Scientist: What are we working with, and how does it sit? The target is bacterial thioredoxin, a small redox protein: MSVPHLTTADYEQKVGDYKKVDKWTFKGERPCLVDFYTTWCVYCKNLNPILDDLKKEFAGKVDFYKVDLDKEPKLEEAYNIRTVPTLLLCRADGSYKQMLGTVSKLELKKIIEKELL
The starting design is a 93-residue helical minibinder: QSPVRRALHIVRRVPAEQRRAMLGRVLGGGLGPREAARAFLRNISFVPPDKRAELREAMREVEQDPRLLREFVRELREDYRVLERLRRENRQQ

A model of the two together, with the target as the first chain:
Amino acid sequence: MSVPHLTTADYEQKVGDYKKVDKWTFKGERPCLVDFYTTWCVYCKNLNPILDDLKKEFAGKVDFYKVDLDKEPKLEEAYNIRTVPTLLLCRADGSYKQMLGTVSKLELKKIIEKELL
Amino acid sequence: QSPVRRALHIVRRVPAEQRRAMLGRVLGGGLGPREAARAFLRNISFVPPDKRAELREAMREVEQDPRLLREFVRELREDYRVLERLRRENRQQ
Repeated sequence: MSVPHLTTADYEQKVGDYKKVDKWTFKGERPCLVDFYTTWCVYCKNLNPILDDLKKEFAGKVDFYKVDLDKEPKLEEAYNIRTVPTLLLCRADGSYKQMLGTVSKLELKKIIEKELL
Repeated sequence: QSPVRRALHIVRRVPAEQRRAMLGRVLGGGLGPREAARAFLRNISFVPPDKRAELREAMREVEQDPRLLREFVRELREDYRVLERLRRENRQQ
């Protein structure tokens, strides 16, 4: 299955309360990676097959989600997203890290292992 | 929605490396807000044509109000600082 897309409501259920990013109660069973993208962003499209592969490789260990920023402006504002693609690495302890999504599969795999596992 | 926000929505969908390089060129010269905004508009060929038209429309409104123009350029400068920070952090990981 490809990486599922989240609305803002889905995000609140599966990841956490976007309105309290510094008092965040993480709601996921596992660490997750959220890809903030737009449909007209070329680099965002290049990331899709990478995320599909990593979703399979990290099945049961890391959950993967996508958010279309043109449809979900509240999440863009809450996380102060200033570029695309931006990845949000959400740890089980409720901390998170933003990073640029312009990375190779190998680089992203290493980052996931280091930051989320 | 304000024309500054409409313009920034388009600008912020441009890939980080292309935008960071462009912002460095546009913002590096000590230009006043109007000159910086016009230099910015000369450097948007990487934006798809239909989004360029939309961006120019928003910027027409921005250029009519000096407060909006200053706000837009201030946001571009902040975007540049954030993009530089993220670039450095990515390379150090």

Colleague: The binder's helix 1, the loop after it and the start of helix 2 lie along the target's loops. Binder R13 rests on target T38 and W40 and forms salt bridges with target D70 and E76, while binder P15 packs on target Y43 and A16 on target T83 and L100. From helix 5, binder E75 and D79 pair with target R82, L83 packs on target T83, and L86 on target L100. All of this is modelled: the structures and the effect of every substitution are computed predictions, with nothing measured in the laboratory.

Scientist: The first candidate carries K51A. What does K51 do?

Colleague: K51, on the binder's helix 4, lays its long side chain against target W40. The candidate shows a large predicted loss, so the parent stays as it is. The model finds no placement it trusts, which leaves no new contacts to read. A likely reason is that alanine is too short to cover the broad tryptophan as lysine does.

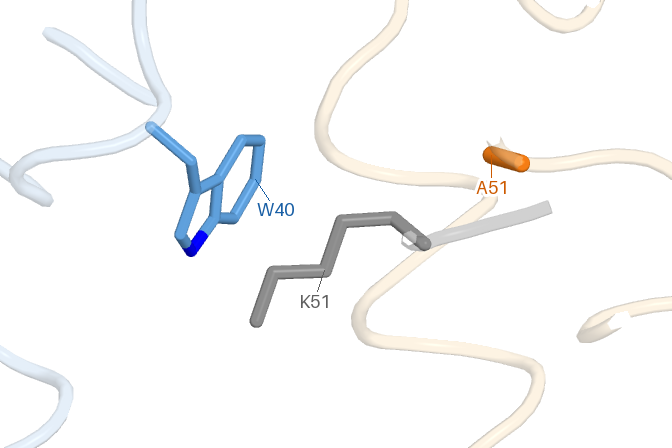
Close-up of K51A, with the old side chain in gray, the new one in orange and target residue W40 in blue. In every panel, a dashed line is a polar contact in that particular model; the description keeps to bonds found in a majority of the models.

Scientist: Next is R19Q, on the binder's helix 2. What is R19 touching?

Colleague: Its side chain hydrogen-bonds to the backbone of target R82. By the model, the candidate with Q19 is more likely to bind, and R19Q is carried forward in the new parent. Glutamine keeps that hydrogen bond, and binder H9 gains one to target E76. D79 no longer packs on target R82, though their salt bridge remains. The gain may come from removing a positive charge near the positively charged R82.

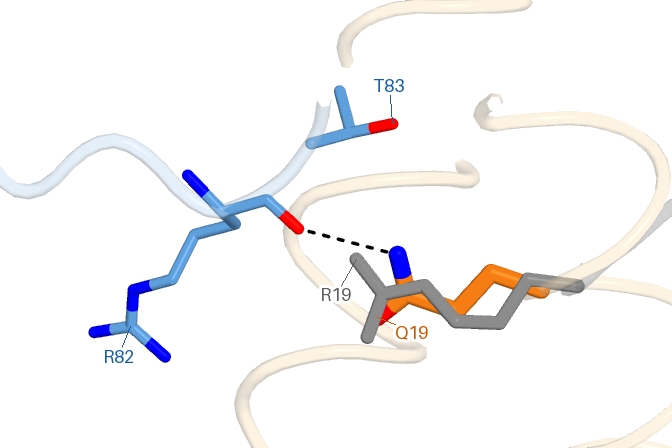
Close-up of R19Q, with target residues R82 and T83.

Scientist: Now E63L, on helix 4. Does E63 reach the target?

Colleague: Not steadily, and neither does leucine. Predicted binding is essentially unchanged, and the parent is kept. Two hydrogen bonds elsewhere disappear, from binder H9 to target E76 and from binder N90 to the backbone of target L100. The contacts don't say why their loss costs so little.

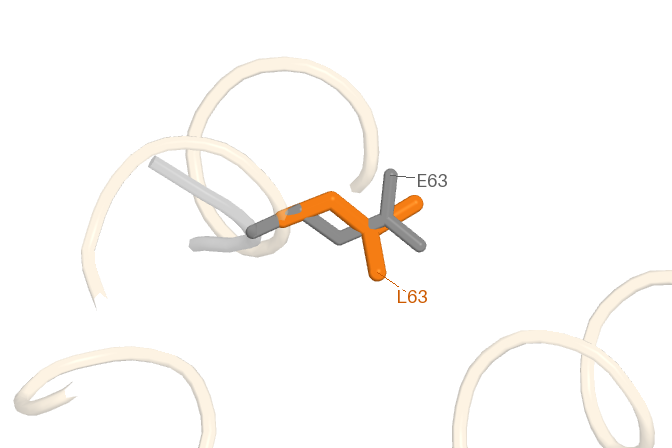
Close-up of E63L, where no target residue is close enough to be drawn.

Scientist: What about D79A, on helix 5?

Colleague: In the parent, D79 holds target R82 through a salt bridge. D79A is predicted to weaken binding, so it is not carried forward. A79 has only marginal contact with R82, and the H9 bond to target E76 goes too. Alanine has no charge to offer the arginine, which probably accounts for much of the loss.

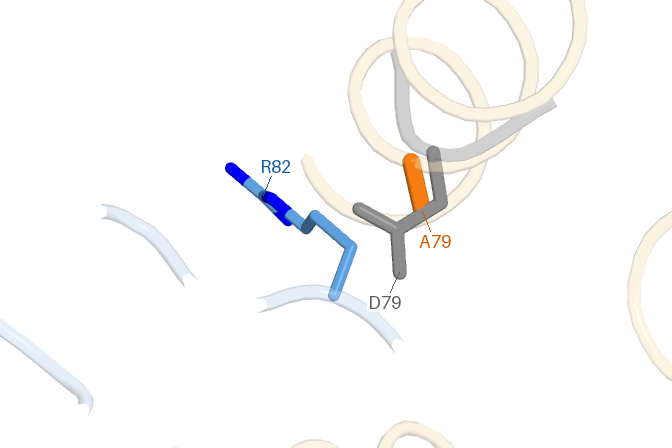
Close-up of D79A, with target residue R82.

Scientist: R12 sits near that same arginine. What if the candidate has R12E?

Colleague: R12, on helix 1, packs on target R82 despite the like charges, and shares a backbone-to-backbone hydrogen bond with target T83. With glutamate there, the candidate is less likely to bind, by the model, and the parent stands. E12 does form a salt bridge with R82, and binder E78 and D79 now pack on R82 as well. But the backbone bond at position 12 is lost, as are V14's backbone bond to T83 and H9's bond to E76. E12 also lies near target E76, where two negative charges would repel, a plausible part of the cost.

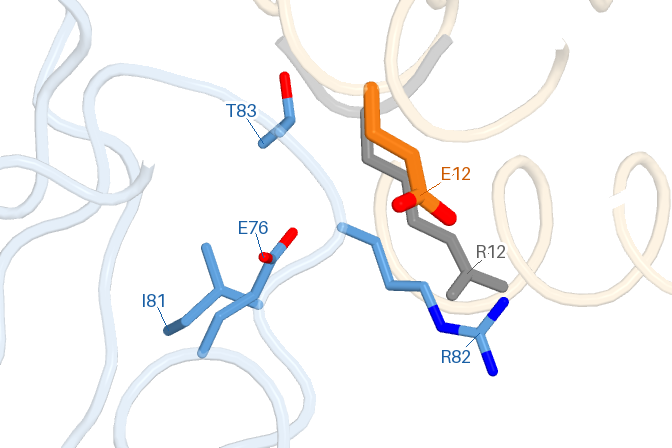
Close-up of R12E, with target residues E76, I81, R82 and T83.

Scientist: And R12K, which keeps the positive charge?

Colleague: The starting point is the same: R12 against target R82, with its backbone bonded to T83. This substitution is also predicted to diminish binding, and the parent is retained. K12 reproduces all of R12's listed contacts. Elsewhere, H9 moves its hydrogen bond from target E76 to D70, and N90 loses its bond to the backbone of L100. The contacts at position 12 don't explain the loss.

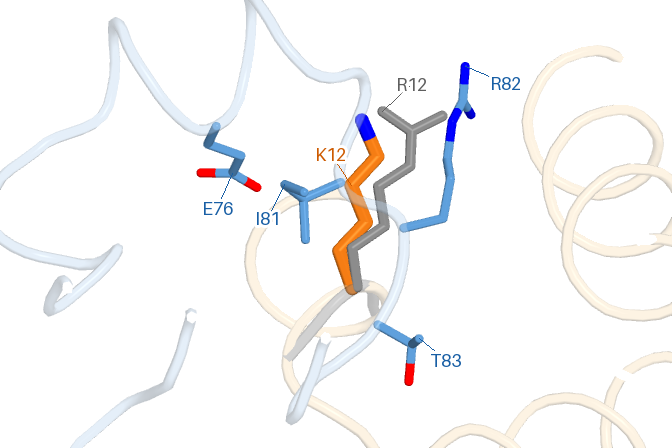
Close-up of R12K, with target residues E76, I81, R82 and T83.

Scientist: Moving one residue along, the candidate is R13V. What would valine replace?

Colleague: A busy side chain. R13 packs on target T38, W40 and L69, hydrogen-bonds to the backbone of L69, and forms salt bridges with D70 and E76. Even so, the model sees neither a clear gain nor a clear loss, and the parent remains. V13 packs on target W40, C41 and V84, while binder R5 and R12 form salt bridges with E76 and H9 packs on it. V14 and A16 lose backbone bonds to T83. Perhaps valine's greasy contacts and the neighbours' new charge pairs make up for what arginine gave.

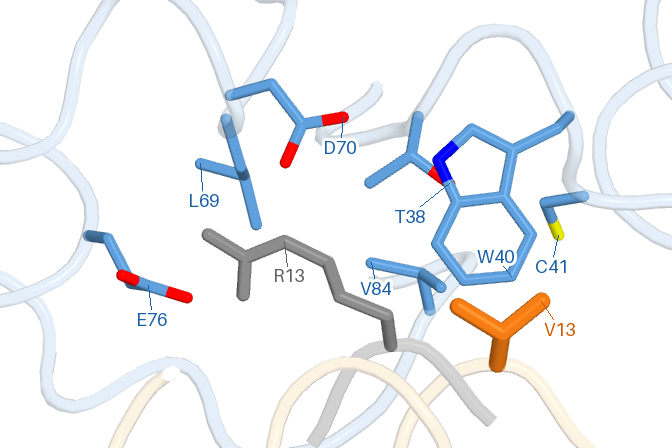
Close-up of R13V, with target residues T38, W40, C41, L69, D70, E76 and V84.

Scientist: Back at position 12, how does R12I do?

Colleague: It replaces the arginine that packs on target R82 and bonds through its backbone to T83. A predicted loss follows, and the parent doesn't change. I12 packs on target E76 and R82, and its backbone now pairs with V84 instead of T83. E78 and D79 gain packing on R82, while the H9 bond to E76 and the N90 bond to L100 go. Isoleucine offers no charge or polar group to the charged residues it lies against, which may be why it suits the site poorly.

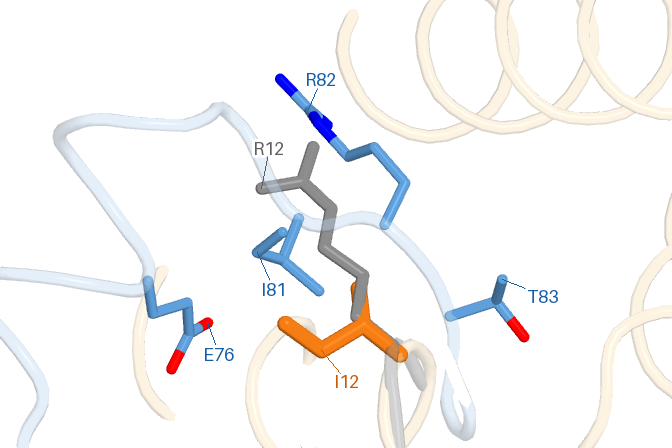
Close-up of R12I, with target residues E76, I81, R82 and T83.

Scientist: Then R13E, which reverses the charge at position 13?

Colleague: R13 has target D70 and E76 as its salt-bridge partners. The predicted loss is large, and the parent is kept. No reliable placement emerges, so new contacts can't be described. Glutamate would put a negative charge beside two others, and repulsion is the likely problem.

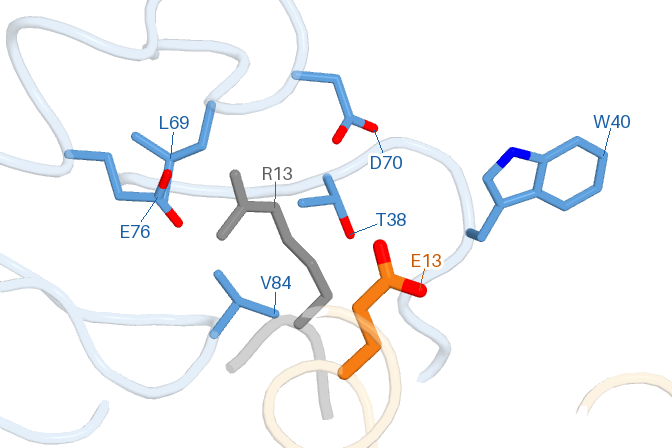
Close-up of R13E, with target residues T38, W40, L69, D70, E76 and V84.

Scientist: What about a small polar residue there, R13S?

Colleague: It gives up the same arginine contacts, including both salt bridges. Predicted binding stays level with the parent, which is not replaced. S13 still packs on target T38 and W40. Binder H9 now packs on L69 and D70 and hydrogen-bonds to D70, while N90's bond to L100 and Q93's packing on I111 are lost. H9 may be taking over part of arginine's role beside the acidic D70.

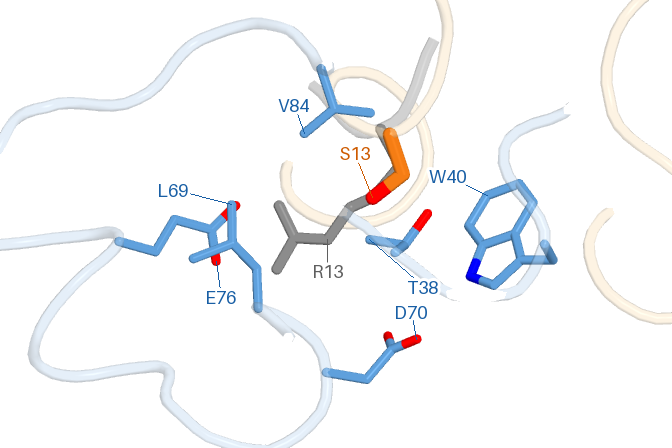
Close-up of R13S, with target residues T38, W40, L69, D70, E76 and V84.

Scientist: N90 keeps coming up. What does N90S do?

Colleague: N90, on helix 5, packs on target L100 and hydrogen-bonds to its backbone. The substitution makes no real difference to predicted binding, and the parent holds. S90 has no steady contact with the target, and H9's bond to E76 is gone as well. Serine is probably too short to reach L100, but that contact seems to carry little weight.

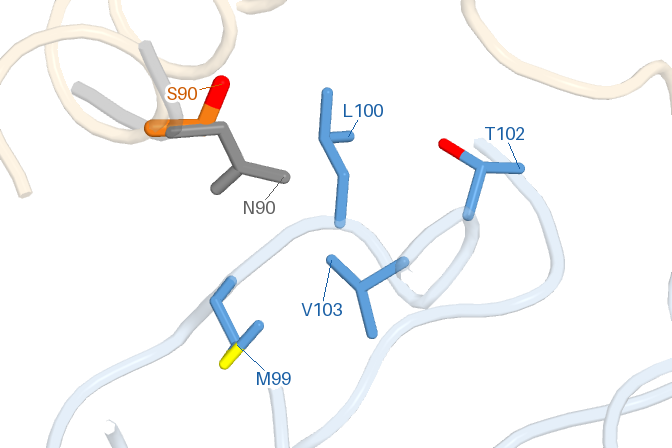
Close-up of N90S, with target residues M99, L100, T102 and V103.

Scientist: Now the loop between helices 1 and 2, with P15L?

Colleague: P15 makes only light contact with target C41, T83 and V84 in the parent. With leucine, the candidate is predicted to bind less well, so P15 stays. L15 bonds through its backbone to T83 and V84, R13's backbone bonds to T38, V14 packs on W40 and A16 on Y43. In exchange, V14 and A16 lose backbone bonds to T83, and H9 loses E76. Proline is the more rigid residue, so leucine may let the loop shift, though the contacts alone don't settle it.

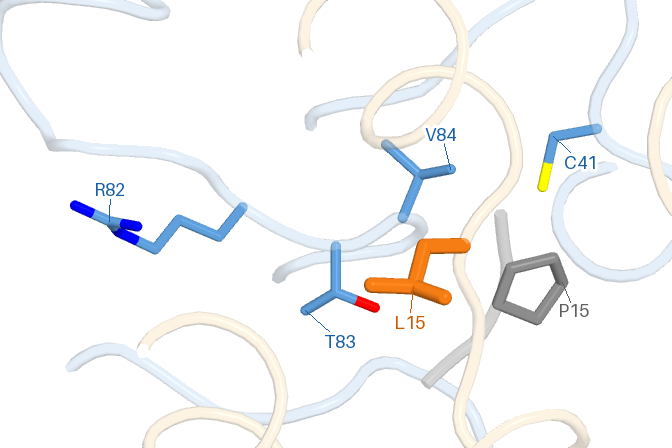
Close-up of P15L, with target residues C41, R82, T83 and V84.

Scientist: What if D79 becomes an aromatic, D79Y?

Colleague: That removes the aspartate paired with target R82. A large predicted loss results, and the parent keeps D79. The model can't settle on a placement, so there are no contacts to compare. Tyrosine lacks the negative charge that answers R82, and it is much bulkier.

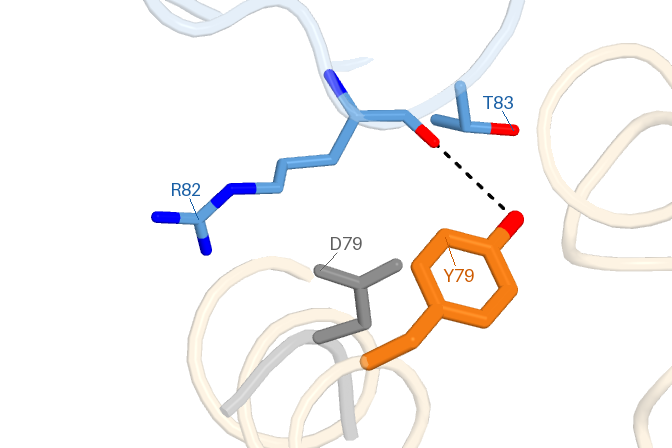
Close-up of D79Y, with target residues R82 and T83.

Scientist: And L83I, also on helix 5?

Colleague: L83 packs on target T83. This candidate is more likely to bind, by the model, and becomes the parent, now with R19Q/L83I. I83 also packs on T83. Around it, P15 packs on C41, A16 pairs backbone to backbone with V84, and Q19 hydrogen-bonds to T83, while H9 loses its bond to E76. Isoleucine is the same size but branches closer to the backbone, which may fit better here.

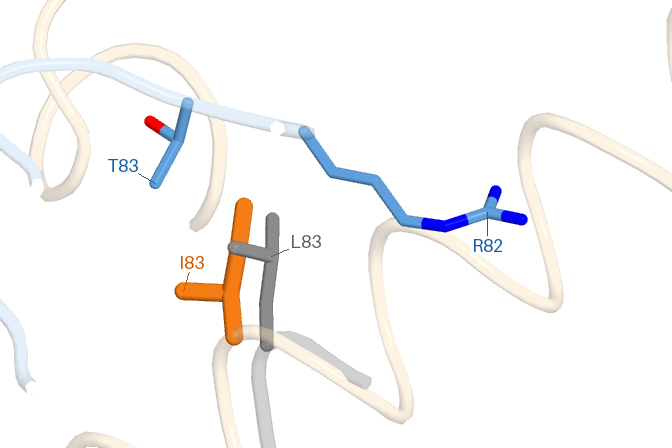
Close-up of L83I, with target residues R82 and T83.

Scientist: On that parent, what does R13G do?

Colleague: It strips away the side chain that packs on target T38, W40 and L69 and pairs with D70 and E76. Binding is predicted to strengthen, and R13G joins the parent. G13 bonds through its backbone to T38, and H9 packs on L69 and D70 and hydrogen-bonds to D70. V14 and A16 lose backbone bonds to T83, and Q19 its bond to the backbone of R82. With no side chain in the way, glycine may leave room for H9 and for the backbone to come close.

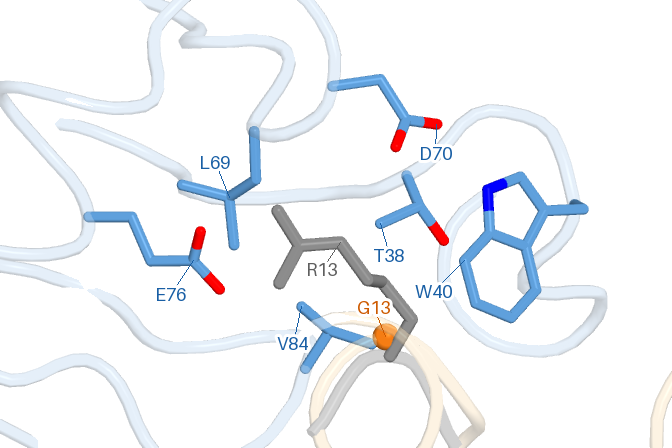
Close-up of R13G, with target residues T38, W40, L69, D70, E76 and V84.

Scientist: Now K51R, back on helix 4?

Colleague: K51 is still packed on target W40. The model rates the candidate about even with the parent, which is retained. R51 keeps the packing and adds a salt bridge with D70. Both residues are long and positively charged, which likely explains why they are interchangeable here.

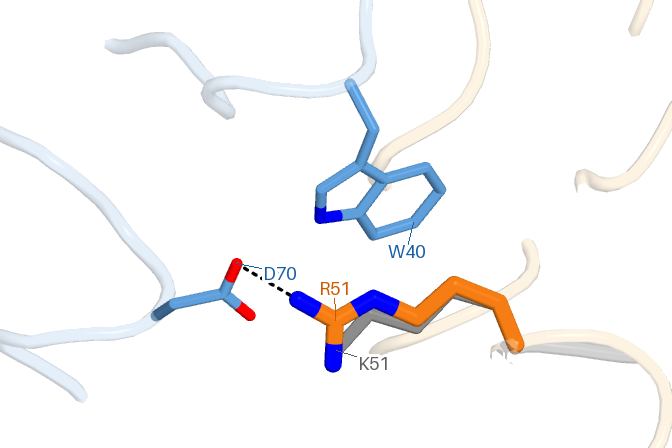
Close-up of K51R, with target residues W40 and D70.

Scientist: And I83F, a larger side chain against T83?

Colleague: I83 packs on target T83 in the parent. Phenylalanine is predicted to weaken binding, so I83 stays. F83 packs on L100 instead of T83, and R87 loses its own packing on L100. The ring is probably too large for this spot.

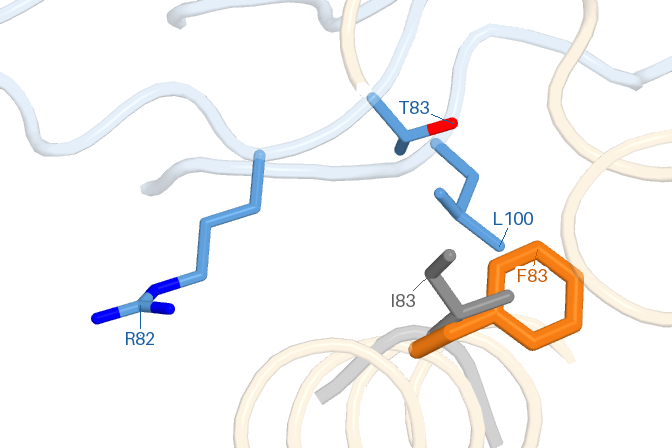
Close-up of I83F, with target residues R82, T83 and L100.

Scientist: So which design comes out on top?

Colleague: The parent with R13G/R19Q/L83I, which shows a large predicted gain over the starting design. Its sequence is: QSPVRRALHIVRGVPAEQQRAMLGRVLGGGLGPREAARAFLRNISFVPPDKRAELREAMREVEQDPRLLREFVRELREDYRVIERLRRENRQQ

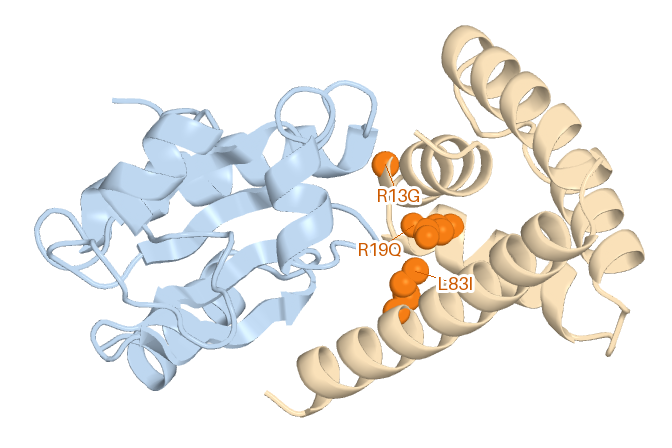
The whole final complex, with the target pale blue, the binder pale orange and the side chains that differ from the start shown as orange spheres.

Scientist: What does this target want from a binder, then?

Colleague: The predictions favor an acid at binder position 79 to pair with target R82; both replacements without that charge lose. Position 51 needs a long, positively charged side chain over target W40, and alanine is too short. Position 12 favors arginine over glutamate, lysine and isoleucine, though its contacts don't fully show why.

At position 13, avoid a negative charge beside target D70 and E76. Valine and serine match arginine there, and glycine does better, though it was tried only after L83I was in place. Position 19 favors neutral glutamine over arginine near R82. Position 83 favors compact, branched isoleucine against target T83, over leucine and especially over bulky phenylalanine. Proline is preferred to leucine at position 15.

Don't judge a design by one hydrogen bond. H9's bond to E76 disappears in candidates that gain, lose or stay level, and N90 can give up L100 at little predicted cost. Binder E75, V82 and L86 also touch the target, but no substitution tests them, so their importance remains open.